# Exploring a minibinder for an RNase H domain protein

The surface this binder covers is formed by two short strands, their neighbouring loops and one side of a helix. It mixes aromatic and aliphatic side chains with several arginines and exposed backbone. It belongs to an RNase H type-1 domain-containing protein from Acereae, and the binder is a minibinder of 92 residues. Every structure here, and every gain, loss or tie, comes from computation rather than measurement.

Target sequence: MVNSPGFYRVVWHPPTGTNCIKVNVDGCSKGNPGPAGCGGVFRVDNGRYIGAFAANLGFKDSVFAELMGIIMAVELAHSRRWRNLWIESDSTMALKLLTTDSLHKVPAELVDRWLKCKSLVQEMDISCSHVYREGNVVADILANMGLCFPLPVWLECPPAPIHRDLVHDSLGLPRYRIIQSH

Starting binder sequence: MKERVYRKDDRLLALFYVRVDDDDDDDGRGTYRFVAELYRADDDDDDDDSYLVETYDFEKRFADDDDRPYEEFIEEMRDRYDFPEDDVVPVR

Backbone model:
Amino acid sequence: MVNSPGFYRVVWHPPTGTNCIKVNVDGCSKGNPGPAGCGGVFRVDNGRYIGAFAANLGFKDSVFAELMGIIMAVELAHSRRWRNLWIESDSTMALKLLTTDSLHKVPAELVDRWLKCKSLVQEMDISCSHVYREGNVVADILANMGLCFPLPVWLECPPAPIHRDLVHDSLGLPRYRIIQSH
Amino acid sequence: MKERVYRKDDRLLALFYVRVDDDDDDDGRGTYRFVAELYRADDDDDDDDSYLVETYDFEKRFADDDDRPYEEFIEEMRDRYDFPEDDVVPVR
């Protein structure tokens, strides 16, 4: 294509509605399956940080980790009475499971917790979006940090490893995907 | 925000500057962050990603309508990372 750029430009977008809290979530599995973690970051207008979580999931596959990221985000938001929540993930499959009645590919050990999560969602004002992983960097860092904790953590203050990327996101700065010529 | 992108082969250099203070001052000056990001394509990975090789950033206070610091930054970064002018890729 004559006018196609040599790259995709990926930008994280802050919530713009009043009282909307945006959570970016991610899961990781080293080797898939392997040592797995999940994490997420809650932000409000202008990308202001209000909290984050990170969790060690043990030996799991990536599907498990991605779903746990959503589950924990919903549980934490619900317990804090954050009723207006925008969930954003780079996992199209996980978002599809959240927005439909399907249990296809939900790990058996998560089914009960997943169904409880969906019932909590019904008590909330939830919106969802997909983002490429270049727009989900803070959540990716938190998911990998989860491997370093023995128990799930709530991070009231932003940990040092996400500082630069929190600023990057709040400034609306892009990241890039290079389009490979074959 | 101002943005300039250069591409050469499997490398991409993105250059930005953006105002980082939220408050308007009457003096027409702001604090600006200058950012250079160098990317490289990942040929061996099936996840469709490029990866960030290096970042360079700093902050400087100057007049809101003065582009000279940004143009100097562009020239310095292109020389540092070896990006000739003819490799410019359109910005969105």

In the starting model, the binder's V5, L12, A14, F16 and Y39 gather around the target's Y176. Binder V18 and V20 lie against target L171, while binder E3 and D49 form salt bridges with target R9 and R177, respectively. Each variant is made from the best design so far and compared with it.

## E3D/V18L

Before I order E3D/V18L, is it predicted to hurt binding?

No, it is essentially neutral, and the starting design stays. In the binder's first strand, the shorter aspartate stops packing against target R9 but keeps the salt bridge to it and the hydrogen bond to target Y176. In the second strand, V18 rests on target L171 and L173, whereas leucine only grazes L171. A few contacts elsewhere also disappear, so the surviving polar interactions may matter more than the lost packing.

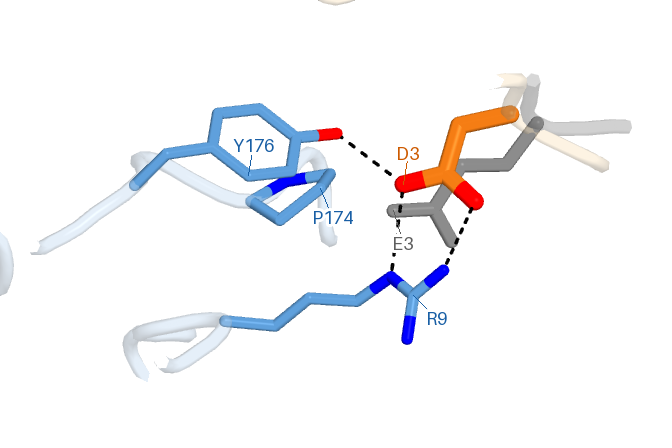
E3D is shown with target R9, P174 and Y176, with the old side chain in gray, the new one in orange and target residues in blue. The close-ups each come from a single predicted structure, whose polar contacts are dashed; the text goes by what most predictions agree on, which may be fewer bonds.

## V18G

True or false: V18G changes predicted binding very little.

False; predicted binding deteriorates, and the mutation is dropped. Glycine has no side chain to replace valine's contacts with target L171 and L173, and binder M1 also loses target P174. Since leucine is tolerated here with little contact, the cost may come partly from glycine's flexibility, which tends to weaken a strand.

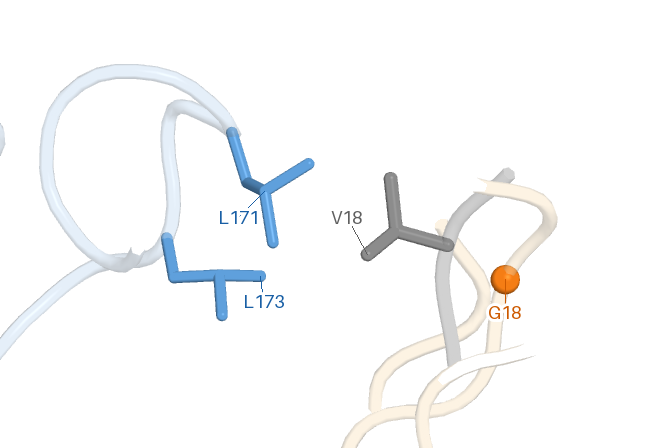
V18G is shown beside target L171 and L173.

## R19Y/Y39V

How does R19Y/Y39V affect the computed favourability of binding?

It is about unchanged, and neither mutation is kept. Binder position 19, in the second strand, makes no lasting target contact with either side chain. In the third strand, Y39 spans target R175, Y176 and I178, while the smaller valine reaches only I178. Binder E3 and E37 now pack against target Y176, which may compensate for the missing ring.

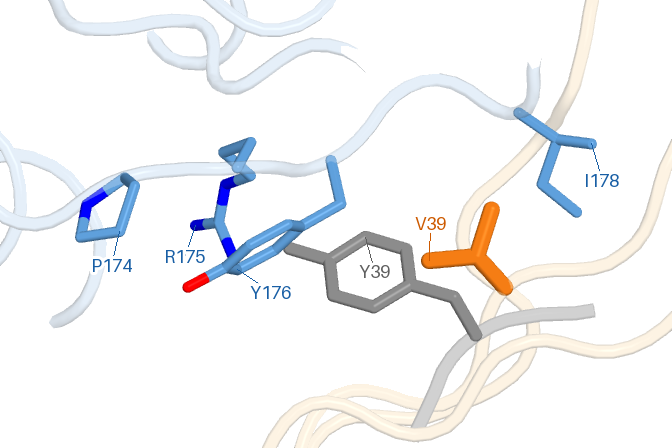
Y39V is shown with target P174, R175, Y176 and I178.

## D49E

Would you expect D49E to destabilise the complex?

No, its predicted stability stays about the same, and D49 is retained. This binder loop aspartate lies against target R133 and forms a salt bridge with target R177. The longer glutamate moves the salt bridge to R133 and adds a backbone hydrogen bond with target Q180. With two arginines nearby, trading one charged partner for the other appears to cost little.

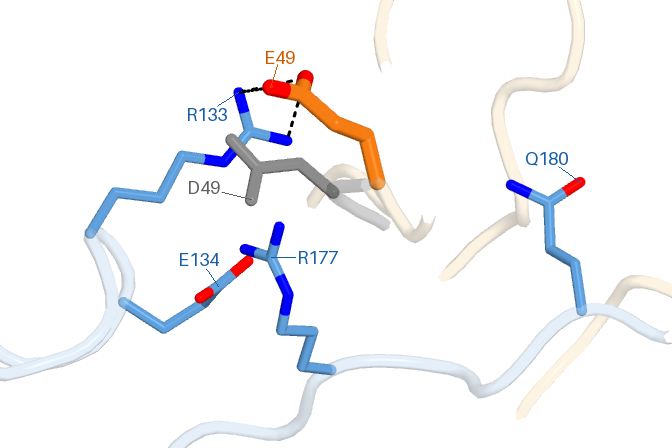
D49E is shown among target R133, E134, R177 and Q180.

## S50G

Should S50G be considered a gain-of-binding variant?

No, its predicted effect is neutral, so it is set aside. Serine, in the binder's fourth strand, hydrogen bonds to the backbone of target Y176 and I178 and packs against I178. Glycine only brushes target E134 and I178, and binder A41 also loses its contact with I178. The contacts do not explain why these losses are tolerated.

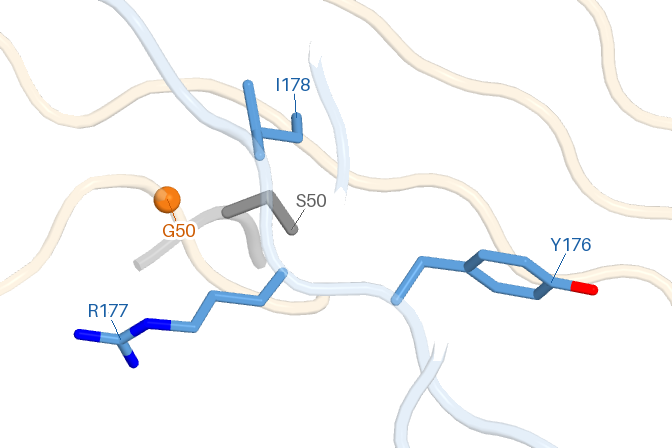
S50G is shown beside target Y176, R177 and I178.

## E37Q/S50T

How does E37Q/S50T fare against the best design so far?

It fares better in the prediction, and both mutations are carried forward. In the binder's third strand, glutamine gives up E37's hydrogen bond to target H168 and only skims H168 and P174. Threonine at binder position 50 loses the hydrogen bond to the backbone of target Y176, keeps the one to I178, and packs against R177 as well as I178.

Threonine's extra methyl group and its preference for strands could both help. However, binder R33 and D57 also gain contacts with target V167 and R164, respectively, and this variant alone cannot divide the credit.

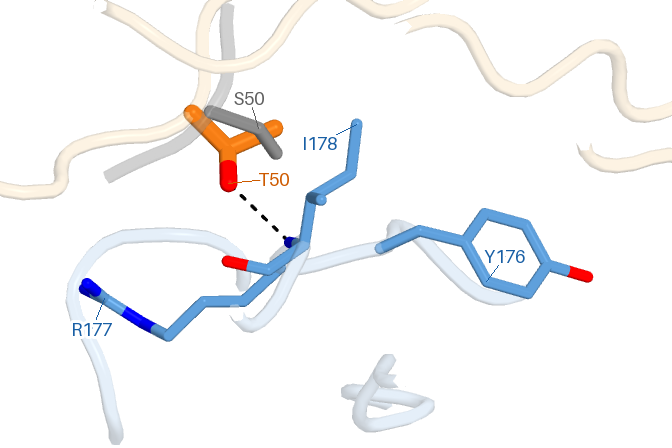
S50T is shown with target Y176, R177 and I178.

## D42S/F62I

Before D42S/F62I goes on the order sheet, is it expected to hurt binding?

No, it is predicted to help, and this becomes the best design so far. Binder loop residue D42 has no stable target contact, and serine only just reaches target Q180. Position 62, in the binder's fourth strand, does not engage the target before or after. Elsewhere, binder D47 gains a backbone hydrogen bond with target Q180, while binder D57 stops packing against target R164. A shift in the loop or fold is possible, but the direct contacts explain little.

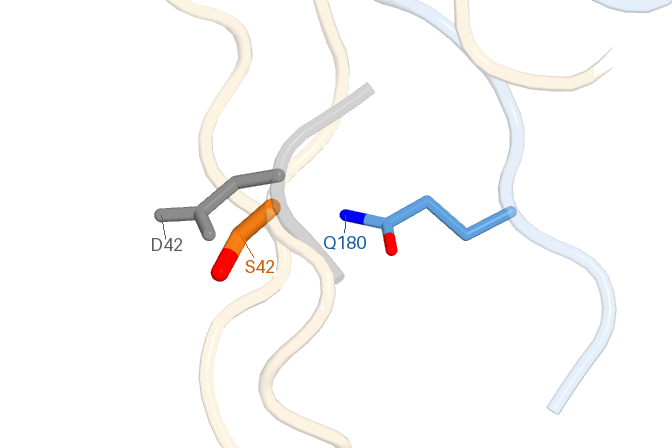
D42S is shown near target Q180.

## F16Y/T50A

True or false: F16Y/T50A makes little difference to predicted binding.

False; predicted binding deteriorates sharply, and the variant is discarded. Beforehand, F16 in the binder's second strand lies against target H168, L173, P174 and Y176, while binder T50 engages target R133, R177 and I178. Tyrosine adds a hydroxyl to an already well-surrounded ring, and alanine removes threonine's hydroxyl and branching. The variant cannot be placed reliably on the target, so its contacts are unknown and either mutation could be responsible.

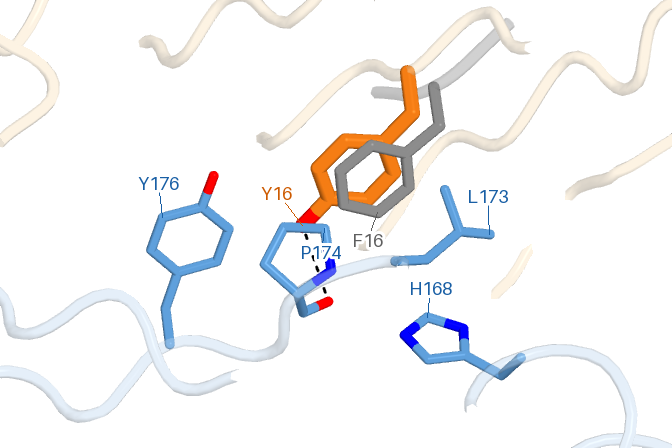
F16Y is shown with target H168, L173, P174 and Y176.

## R7Q/T50L

What does R7Q/T50L do to the thermodynamic favourability of binding?

It is predicted to go down, so neither mutation is kept. R7, in the binder's first strand, hydrogen bonds to the backbone of target G6 and I179; glutamine instead rests on target F7. Leucine at binder position 50 touches target F7, Y176, R177 and I178 but loses threonine's hydrogen bonds.

Although binder V89 and V91 gain contacts, binder V5 loses target F7, and binder L12 loses target Y176 and I178. The new hydrophobic contacts may therefore come at the expense of existing packing and polar anchors.

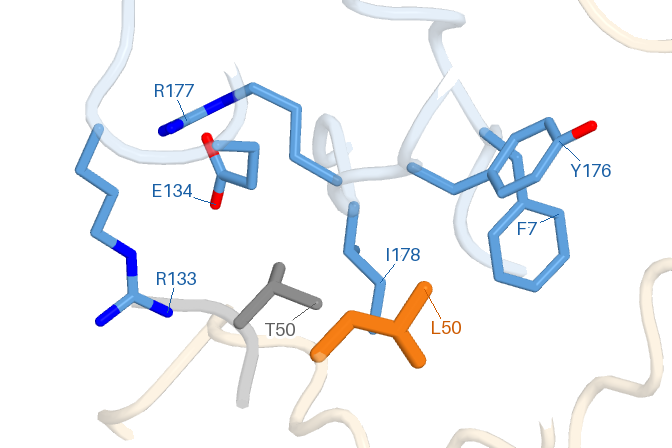
T50L is shown among target F7, R133, E134, Y176, R177 and I178.

## F16Y/V35E

Would you expect F16Y/V35E to make the complex less stable?

Yes, it is predicted to be much less stable, and the variant is dropped. Tyrosine at binder position 16 gains a hydrogen bond to target H168 but loses phenylalanine's contact with target Y176. In the binder's third strand, V35 lightly touches target L173, and glutamate brings a charge near that leucine and H168 without forming a salt bridge. Binder R33 also loses target V167. Both variants containing F16Y fare very poorly, which casts suspicion on tyrosine, though neither isolates it.

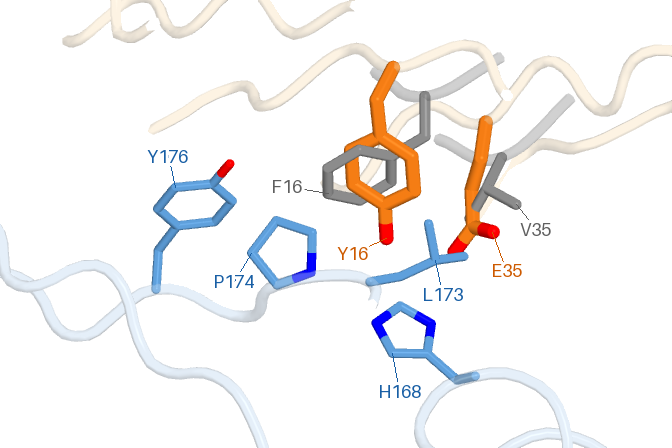
F16Y/V35E is shown with target H168, L173, P174 and Y176.

## V5R/D48E

Does V5R/D48E count as a gain-of-binding variant?

No, it loses predicted binding and is not adopted. Arginine in the binder's first strand preserves V5's contacts with target F7 and Y176, but puts a positive charge close to target R9. In the binder's loop, glutamate trades D48's hydrogen bond with target H182 for glancing contacts with R177, I178, Q180 and H182. Binder R7 also loses its bond to the backbone of target I179. Repulsion and lost hydrogen bonds are both plausible causes.

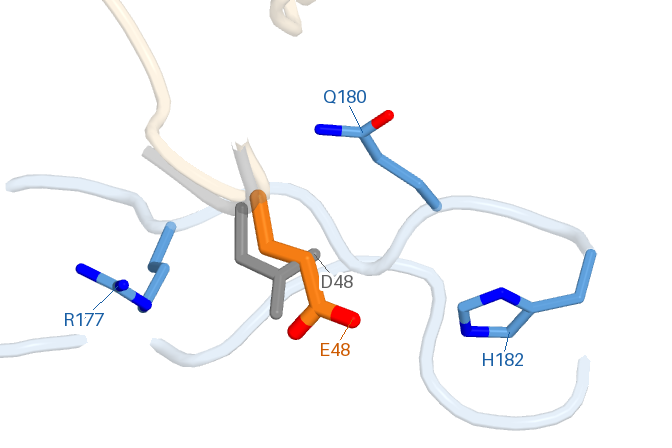
D48E is shown near target R177, Q180 and H182.

## T50S

Briefly, how does T50S fare compared with the best design so far?

It fares worse in the prediction, so threonine stays. Serine at binder position 50 still packs against target I178 and bonds to its backbone, but loses the packing against target R177 and the backbone hydrogen bond with target R133. Binder D48 also lets go of target H182.

This reversal isolates the value of threonine in the current design. Given that serine and glycine tie in the starting design, the advantage probably lies in threonine's branched shape more than in a hydroxyl alone.

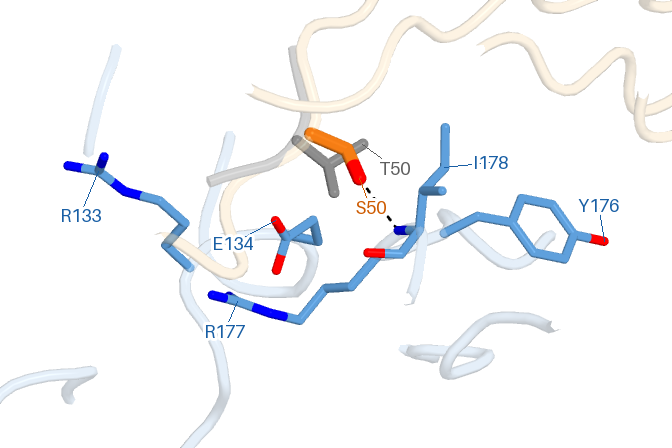
T50S is shown with target R133, E134, Y176, R177 and I178.

## F16N

Before I add F16N to an order, is it predicted to hurt binding?

No, predicted binding improves, and the mutation is carried forward. Asparagine at binder position 16 keeps the contacts with target L173 and P174, gives up the ring's packing against target H168 and Y176, and hydrogen bonds to Y176 instead. Around it, binder E3 gains packing against target Y176, binder V18 against target L171, and binder Q37 bonds to the backbone of target P174. Binder R33 also no longer sits close to the similarly charged target R164.

A compact amide may let its neighbours settle more closely while giving the target's tyrosine a polar partner, something neither aromatic side chain at this position provides in the models.

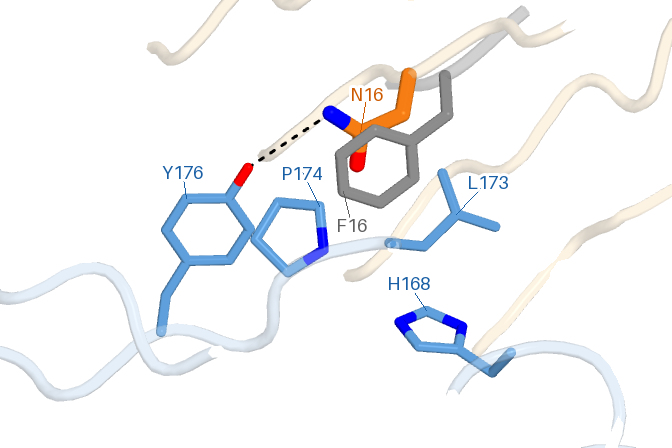
F16N is shown beside target H168, L173, P174 and Y176.

## E3S/D47E

True or false: E3S/D47E leaves predicted binding much as it is.

False; predicted binding falls steeply, and both mutations are rejected. Serine at binder position 3 keeps a hydrogen bond to target Y176 but loses the salt bridge with target R9 and the packing against both. In the binder's loop, D47 has a backbone hydrogen bond with target Q180, whereas glutamate makes no lasting contact. Binder N16, Q37 and D48 lose hydrogen bonds too. The earlier tolerance of aspartate at binder position 3 suggests that its charge matters, although D47E may share the blame.

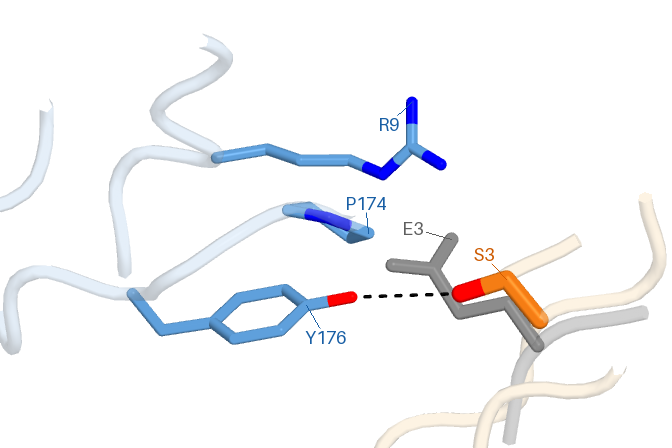
E3S is shown with target R9, P174 and Y176.

## R7I/L12V

How is the computed favourability of binding affected by R7I/L12V?

It goes down greatly, and the variant is not kept. Isoleucine at binder position 7 lies against target P5 and F7, but its side chain cannot replace arginine's hydrogen bonds to the backbone of target G6 and I179. In the binder's second strand, L12 spans target F7, Y176 and I178, while the shorter valine reaches only I178. Binder Y39, A41 and D48 also lose contacts. Removing a polar anchor and central packing together plausibly explains the large drop.

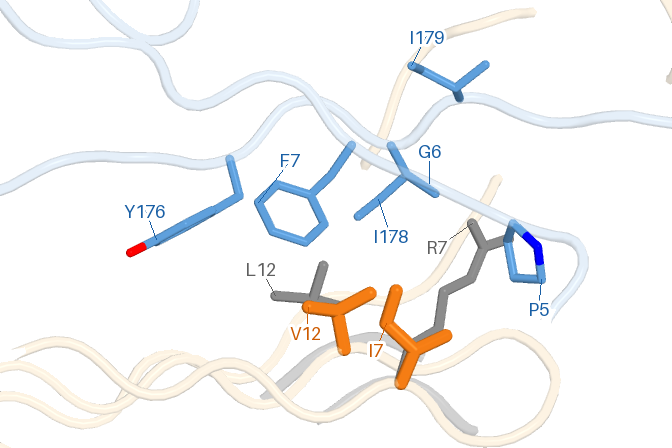
R7I/L12V is shown among target P5, G6, F7, Y176, I178 and I179.

## F16N/E37Q/D42S/S50T/F62I

The best design overall carries these five mutations. It is predicted to bind far better than the starting design, and its interface is modelled with confidence.

Final binder sequence: MKERVYRKDDRLLALNYVRVDDDDDDDGRGTYRFVAQLYRASDDDDDDDTYLVETYDFEKRIADDDDRPYEEFIEEMRDRYDFPEDDVVPVR

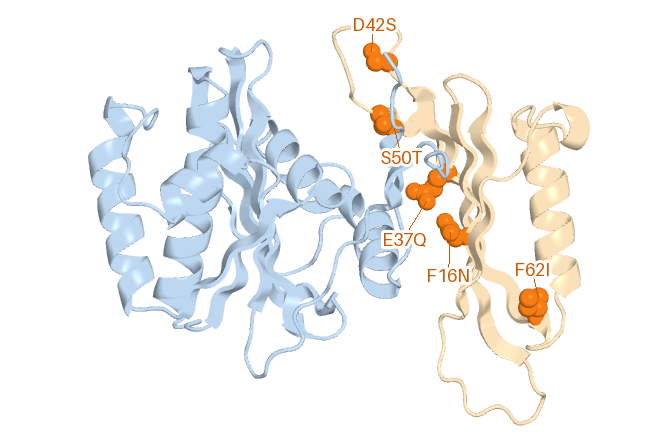
The whole final complex is shown with the target in pale blue, the binder in pale orange and the side chains that differ from the start as orange spheres.

## What this target wants from a binder

The predictions favour hydrophobic cover for target F7, Y176 and I178, supplied by binder V5, L12, A14, Y39 and A41, although valine is tolerated at position 39. Target L171 and L173 suit an aliphatic residue at binder position 18 rather than glycine.

Around this packing, the favoured designs have an acid at binder position 3 for target R9, an arginine at binder position 7 to reach the target's backbone, and either acid at binder position 49 for target R133 or R177. The clearest single-mutation evidence for gains supports a small amide at binder position 16, bonding to target Y176, and threonine at binder position 50, fitting against target R177 and I178. Binder Q37, S42 and I62 arrive in pairs of mutations, so their individual value is unknown.

With the caution that they come from paired mutations, the predictions argue against removing the binder's charge at position 3, replacing its R7, shortening its L12, or placing a positive charge near target R9. The same holds for tyrosine at binder position 16, glutamate at 35, 47 or 48, and alanine or leucine at 50. Overall, they favour side chains that fit closely while preserving hydrogen bonds to the target's exposed backbone.